# Side-chain swaps in a minibinder against a Listeria YpoC-like domain

The binder covered a largely helical surface of the YpoC-like domain-containing protein from Listeria, where aromatic and aliphatic side chains lay among charged ones. All structures and binding effects described here were inferred by computation, and none was measured.

Target sequence: MAEFKYAVELTHVDFPAPDVIAEEYDQESIYVSGLPFWQEQQFFTKGGGVLPWKNETDRACRKLAKHMTNLAESMEADLKVHKKPSPVTVRDALGIFLSILFWSNHRPVQLNNLMEQIKTLEIKPLNLEERLEYVLKRGNTFLGFRQLNELTLEQRKLIAKK

Starting binder sequence: SSYFESLLEDDSEDNDDDVQELEDELVEDVKERIEYKEKKGIGASDKLKELIKLAKELLEEADNANSKASRKTAIRKLAEVLDRLFSVPL

The predicted pose of the binder on its target:
């Protein structure tokens, strides 16, 4: 049985590596619920994927932003019914923001040394380091998720001005 | 724009404990954010100073509120102040 390898560039305490990736995902998929960074995983391990940080980046980011809107609605519904956010919803939303953030700077997401990586980004929300630290700590809360949604909206506005 | 207000307007009986927990989290987040800005805000702008003063006043309003309605009003304003604190750089 071939050994599964998750990209070292995607290793981060707040983004635990999956035990396995189902190989049925379309190699061109920009968004895979439950598996943020599917494009980066393909790129860093096999040189594969469609490299959305280089190709059709505006379209890819807009597609992710539509998914973020749906996740925000799911989060509100989950809190009303279950009083707890879904961990998959939080991770998918974090994945969407980080993908839009990095891809709009023409870079793949890199999570190892994340806080150092974001310092070098040219196009980013105001006060990003403070706000991302808060969101990583509190993303599983309503207020943390609200801030994550605001970060995503701000990045989209910055992209549109370019 | 107001996920927080939508949650607060839910009239479920189970929501009273959940609303209180959310209010307590917001209060703690605002306190932590004030502390962060004061420790690292050497030469803070007039805008940041006024915002911190407003946040402290609202924290006292919430703590001293005589009614659920006045506390809820202070809490809604605190949620907006928290967002503003994140939007003003050090």
């Amino acid at each position: 049985m071939a050994e599964f390898k998750y990209a070292v560039e995607l290793t981060h305490v707040d983004f635990p590596a999956p035990d396995v990736i189902a190989e049925e995902y379309d190699q061109e998929s920009i968004y895979v619920s439950g598996l943020p960074f599917w494009q980066e995983q393909q790129f860093f391990t096999k040189g594969g994927g469609v490299l959305p940080w280089k190709n059709e980046t505006d379209r890819a980011c807009r597609k992710l932003a539509k998914h973020m809107t749906n996740l925000a609605e799911s989060m509100e519904a989950d809190l009303k019914v279950h009083k707890k956010p879904s961990p998959v919803t939080v991770r998918d939303a974090l994945g969407i923001f980080l993908s839009i953030l990095f891809w709009s700077n023409h870079r793949p997401v890199q999570l190892n040394n994340l806080m150092e990586q974001i310092k070098t980004l040219e196009i980013k929300p105001l006060n990003l380091e403070e706000r991302l630290e808060y969101v990583l700590k509190r993303g599983n809360t309503f207020l943390g998720f609200r801030q994550l949604n605001e970060l995503t909206l701000e990045q989209r506005k910055l992209i549109a001005k370019k | 724009s107001s996920y927080f207000e939508s949650l607060l307007e839910d009239d479920s009986e189970d929501n009273d404990d959940d609303v209180q927990e959310l209010e307590d989290e917001l209060v703690e987040d605002v306190k932590e954010r004030i502390e962060y800005k004061e420790k690292k805000g050497i030469g803070a702008s007039d805008k940041l100073k006024e915002l911190i003063k407003l946040a402290k006043e609202l924290l006292e309003e919430a703590d001293n509120a005589n009614s659920k309605a006045s506390r809820k009003t202070a809490i809604r304003k605190l949620a907006e102040v928290l967002d503003r604190l994140f939007s003003v750089p050090l």

In the 90-residue starting design, helix 1 lay against target E76 and F142. Helix 2 ran from target K83 past F142, L143 and Y134 to E130, and helix 4 met target N127, R131, Y134, R146 and Q147. Each mutant carried one or more swaps in the binder and was compared with the parent sequence, meaning the best design up to that point.

## The inner face of helix 4

With L82->F, predicted binding went up. The leucine had made no steady contact with the target, whereas the phenylalanine packed on target Y134, suggesting that the larger ring spanned a gap. Binder R33 also settled against Y134 and paired with target E133, while binder D18 traded its salt bridge to target K83 for a hydrogen bond to target H82. The swap was kept.

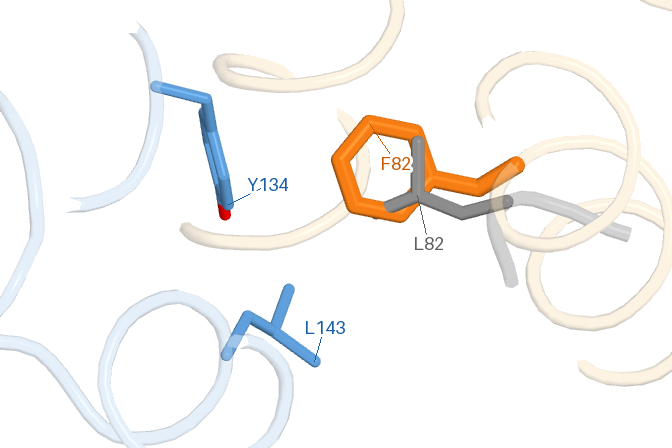
The L82->F swap beside target Y134 and L143, with the old side chain in gray, the new one in orange and target residues in blue. Each close-up shows one of several predicted models, with close polar atoms joined by dashes; the text follows the consensus of the predictions, so the two can differ.

Modelled binding after F86->M was improved. Methionine retained the backbone hydrogen bond to target N127 and the packing on target R131 and Y134, and it also reached target Q147. A flexible chain may have suited this site better than a rigid ring. The binder also shifted, however, bringing its E25, D29 and F82 into contact with target K84, T141 and L143, respectively, at the expense of some contacts made by its F4 and E25. This mutant became the parent sequence.

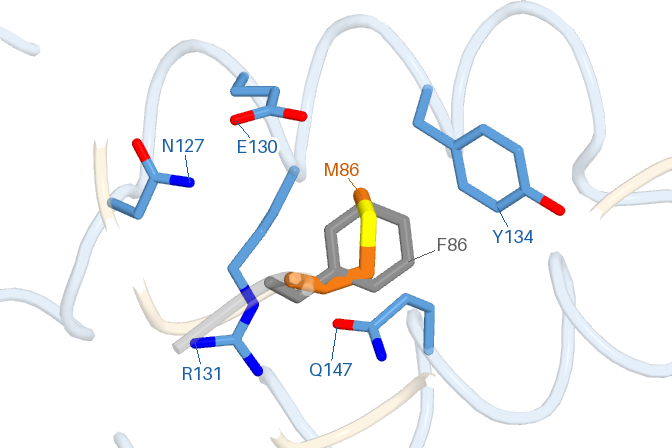
The F86->M swap with target N127, E130, R131, Y134 and Q147.

For the A79->G mutant, binding was predicted to deteriorate. Alanine had only grazed target F142, L143 and R146, but glycine held no steady contact, and binder F82 lost its packing on L143. Removing the methyl group may have loosened this patch or the helix itself, since glycine is a poor helix former. Alanine was retained.

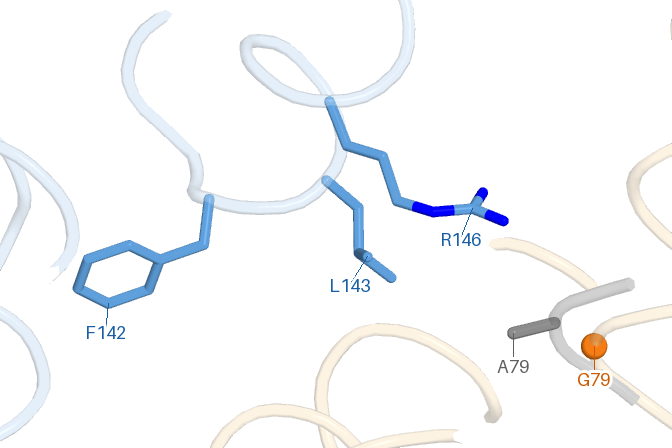
The A79->G swap with target F142, L143 and R146.

## Helix 2 and the end of helix 4

Against the parent sequence, the computed outcome of R33->L, A44->P and V88->T was strongly negative for binding. Binder R33 had formed a salt bridge with target E130 and lain against target Y134, whereas leucine merely brushed E130. In the binder's tail, T88 lacked the backbone hydrogen bond that valine had made to target N127, and loop position 44 had no steady contact in either form. Both the lost charge pair and the lost hydrogen bond were plausible causes. The mutant was dropped.

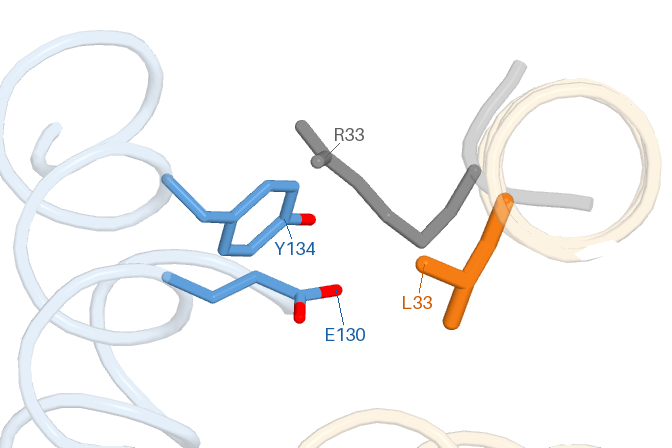
The R33->L swap with target E130 and Y134.

With S87->L, predicted binding stayed about where it was. Serine and leucine alike made only glancing contact with target L126, N127, R131 and E154, so the added hydrophobic bulk apparently found little to pack against. The parent sequence kept its serine.

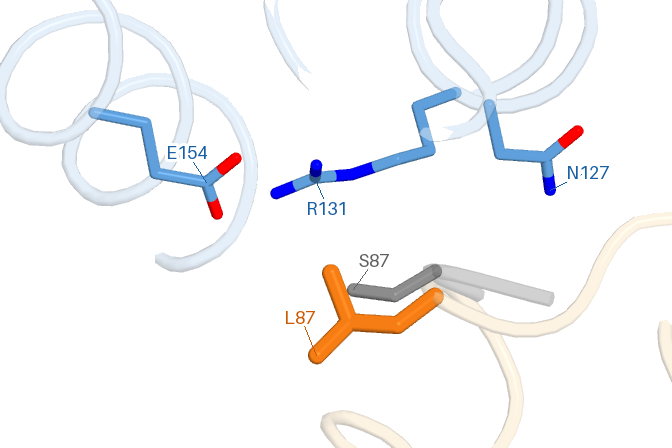
The S87->L swap with target N127, R131 and E154.

Expected binding after V30->W was sharply reduced. The valine, on helix 2, had sat just within reach of target L143, and the tryptophan mutant could not be placed on the target with confidence. The bulky indole may have crowded the interface or the binder's own core, although no reliable contacts were available to show this. The swap was discarded.

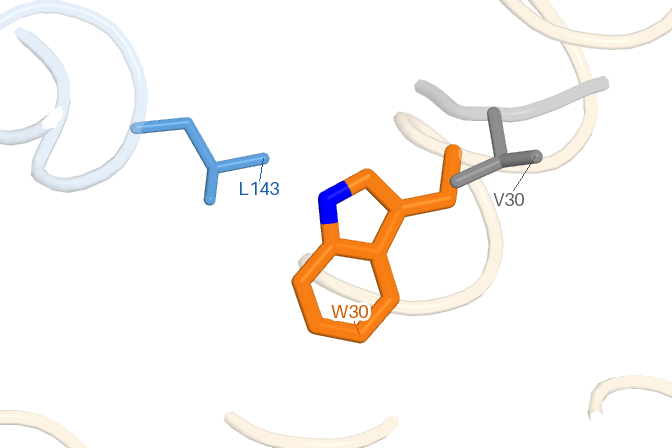
The V30->W swap with target L143.

For the mutant combining L26->R, R33->A and M86->L, binding was predicted to deteriorate greatly. Binder R26 still packed on target F142 and L143, but brought a charge to a hydrophobic patch. Binder A33 lost the arginine's contacts with target E130 and Y134, and L86 lost target R131 while keeping N127, Y134 and Q147. Any of these changes could have contributed, and none was carried forward.

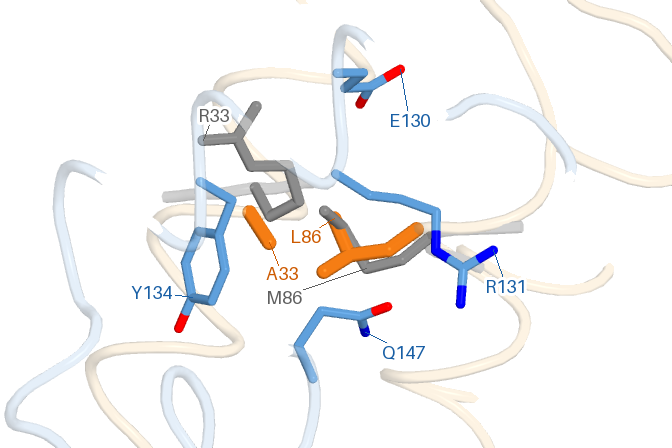
The M86->L and R33->A swaps with target E130, R131, Y134 and Q147.

## Helices 1 and 2 around target F142

The computed outcome of F4->Y was flat for binding relative to the parent sequence. Both rings packed from helix 1 onto target L79 and F142, and tyrosine exchanged a contact with target M75 for one with target F145. The trade appeared to be even, and it was not adopted.

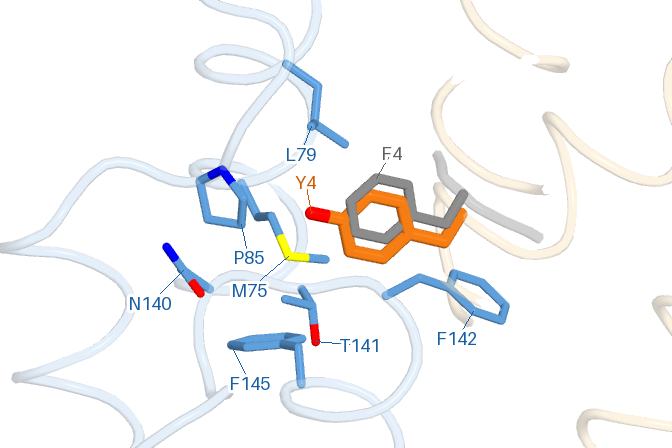
The F4->Y swap with nearby target residues including M75, L79, F142 and F145.

With F4->L, E5->W and D29->Y together, predicted binding went down steeply. Binder L4 held only target F142, and W5 replaced a salt bridge to target R146 with packing on R146 and L143. Binder D29 had hydrogen-bonded to target Y134 and T141 and paired with target R138. Tyrosine gave up those bonds to pack on Y134 and L143, both of which binder F82 lost. The new rings may thus have cost polar contacts while displacing existing packing. The parent sequence stood.

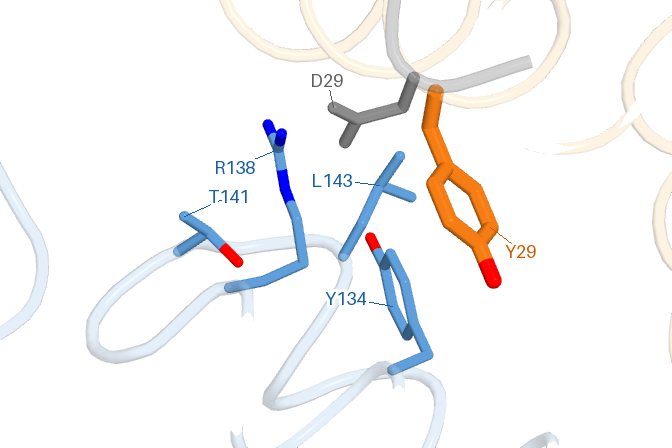
The D29->Y swap with target Y134, R138, T141 and L143.

Modelled binding after F4->L, L26->V and D29->E was improved. Binder L4 packed on target L79 and F142, V26 stayed on target F142 and L143, and E29 preserved the hydrogen bond to target Y134 and the salt bridge to target R138. Elsewhere on helix 2, D18 paired with target K83, E25 bonded to the backbone of target F142, and K37 packed on target E130. The swapped residues gained no partners themselves, so the benefit may have come from better seating of the helix. All three were kept, and the presence of L4 here suggested that it had not been the main fault in the preceding mutant.

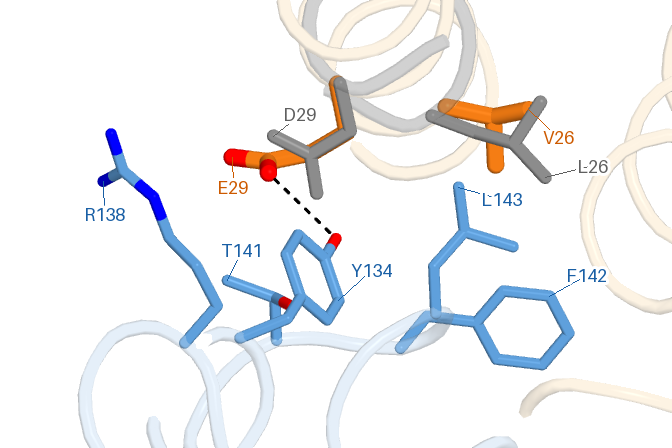
The D29->E and L26->V swaps with target Y134, R138, T141, F142 and L143.

## The centre and rim of the interface

For the mutant carrying A79->V, D83->A and S87->L on helix 4, binding was predicted to improve. Binder V79 packed on target F142, L143 and R146, which alanine had only skimmed. Binder A83 gave up a salt bridge to R146 but removed a negative charge close to target E150, and binder E80 took over the pairing with R146. Binder L87 remained peripheral, as it had when tried alone. Fuller packing and relief of repulsion were the likelier explanations, though their shares could not be separated. All three swaps entered the parent sequence.

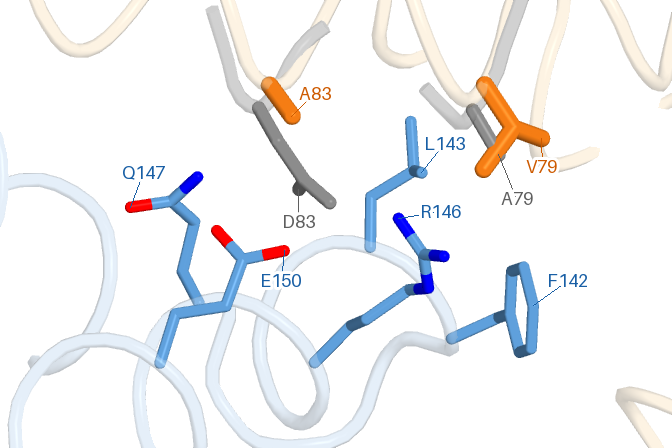
The A79->V and D83->A swaps with target F142, L143, R146, Q147 and E150.

Compared with that parent sequence, E29->K, R33->L and M86->A gave a strongly negative computed outcome for binding. No dependable bound arrangement emerged, so only the former contacts offered clues. Lysine reversed the charge that had faced target R138, leucine could not pair with target E130, and alanine was probably too short to cover target R131, Y134 and Q147. The mutant was set aside.

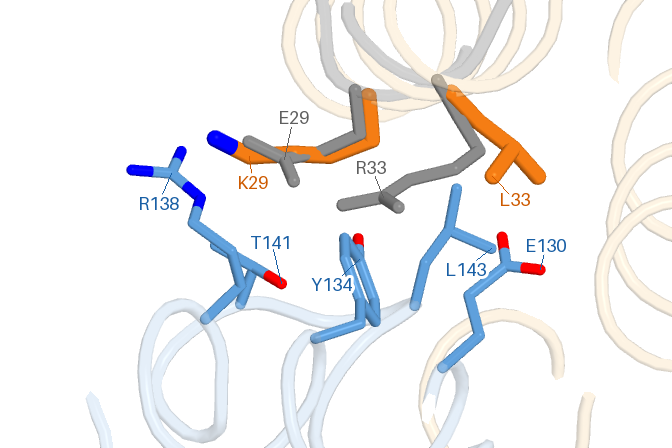
The E29->K and R33->L swaps, laid onto the pose of the parent sequence, with target E130, Y134, R138, T141 and L143.

With S2->T, E9->A and Q20->K, predicted binding essentially stayed put. Binder T2 made a backbone hydrogen bond to target E76, which serine had scarcely reached, but this bond at the edge brought no evident benefit. Binder positions 9 and 20 had no steady target contact before or after. None of the swaps was retained.

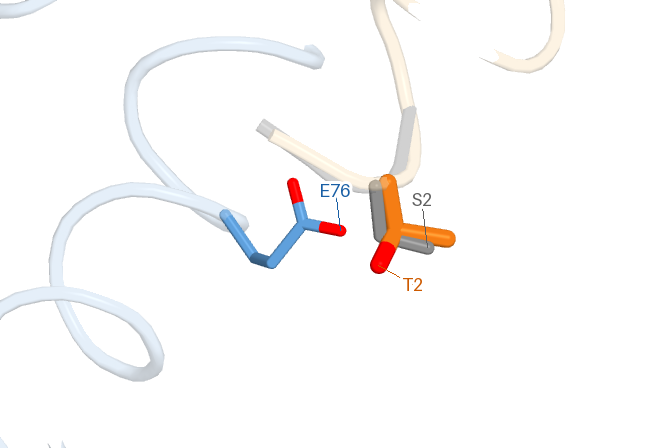
The S2->T swap with target E76.

Expected binding after L90->V was about unchanged. Either side chain at the binder's last position touched target E130 only lightly. Nearby, binder P89 gained packing on target N127 as binder V88 lost its backbone hydrogen bond to that residue, changes that may have offset each other. Leucine stayed.

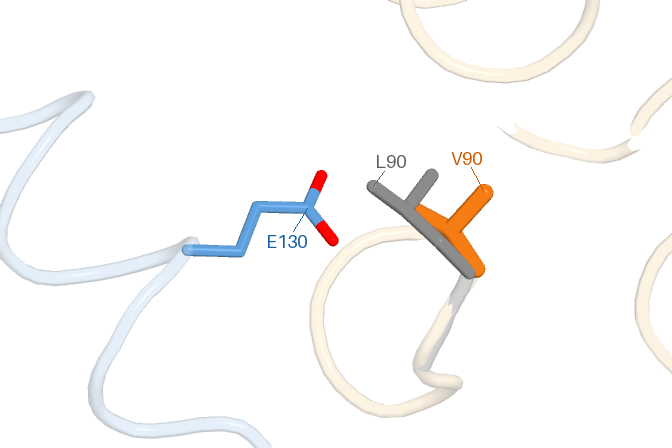
The L90->V swap with target E130.

For the mutant with Y36->S, F82->S and P89->Y, binding was predicted to deteriorate. Binder S36 largely withdrew from target E130, and S82 lost the ring's packing on target Y134 and L143. The salt bridges from binder E29 to target R138 and from binder R33 to target E130 also disappeared. New contacts, including those of Y89 with target L126 and N127, apparently did not compensate, and the swaps were not kept.

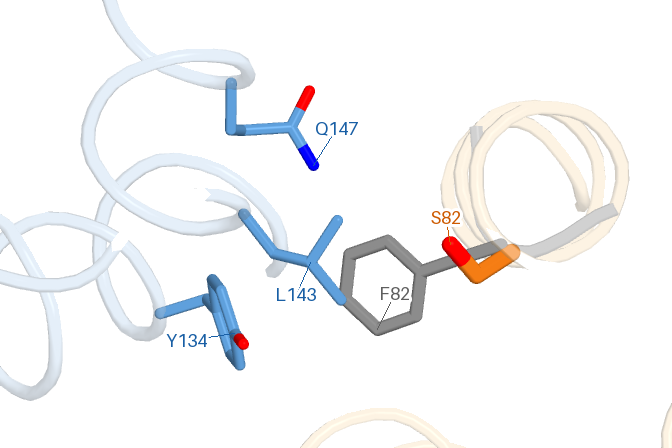
The F82->S swap with target Y134, L143 and Q147.

## The interface as a whole

The best design carried F4->L, L26->V, D29->E, A79->V, L82->F, D83->A, F86->M and S87->L. Its predicted binding was far better than that of the starting design, and its interface was modelled with confidence.

Final binder sequence: SSYLESLLEDDSEDNDDDVQELEDEVVEEVKERIEYKEKKGIGASDKLKELIKLAKELLEEADNANSKASRKTAIRKLVEVFARLMLVPL

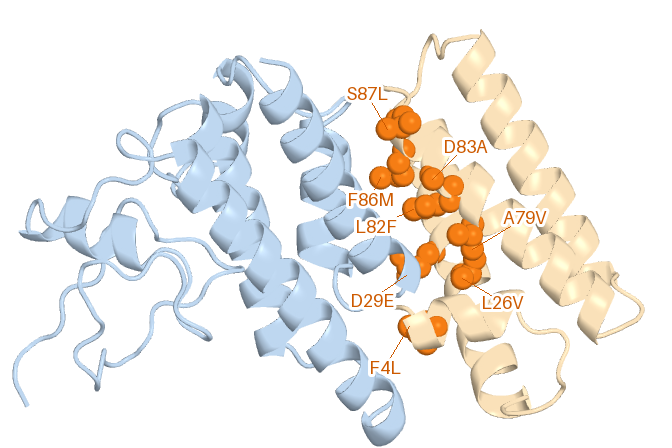
The final complex, with the target in pale blue, the binder in pale orange and side chains that differ from the start as orange spheres.

The predictions favored hydrophobic side chains of fitting size over target Y134, F142 and L143. Single swaps supported a phenylalanine at binder position 82 and a flexible methionine at 86. Leucine at 4 and valines at 26 and 79 completed the packing, although they were tested only in combinations. Around this patch, the favored designs matched the target's charges, with an acid at binder position 29 for target R138, an arginine at 33 for target E130, and acids at 18, 25 and 80 for target K83, K84 and R146. A neutral residue at binder position 83 appeared to suit the neighborhood of target E150.

The predictions disfavored glycine at binder position 79 and tryptophan at 30, as well as combinations that removed the acid at 29, the arginine at 33 or the rings at 36 and 82. Swaps at the rim, at binder positions 2, 87 and 90, made little predicted difference.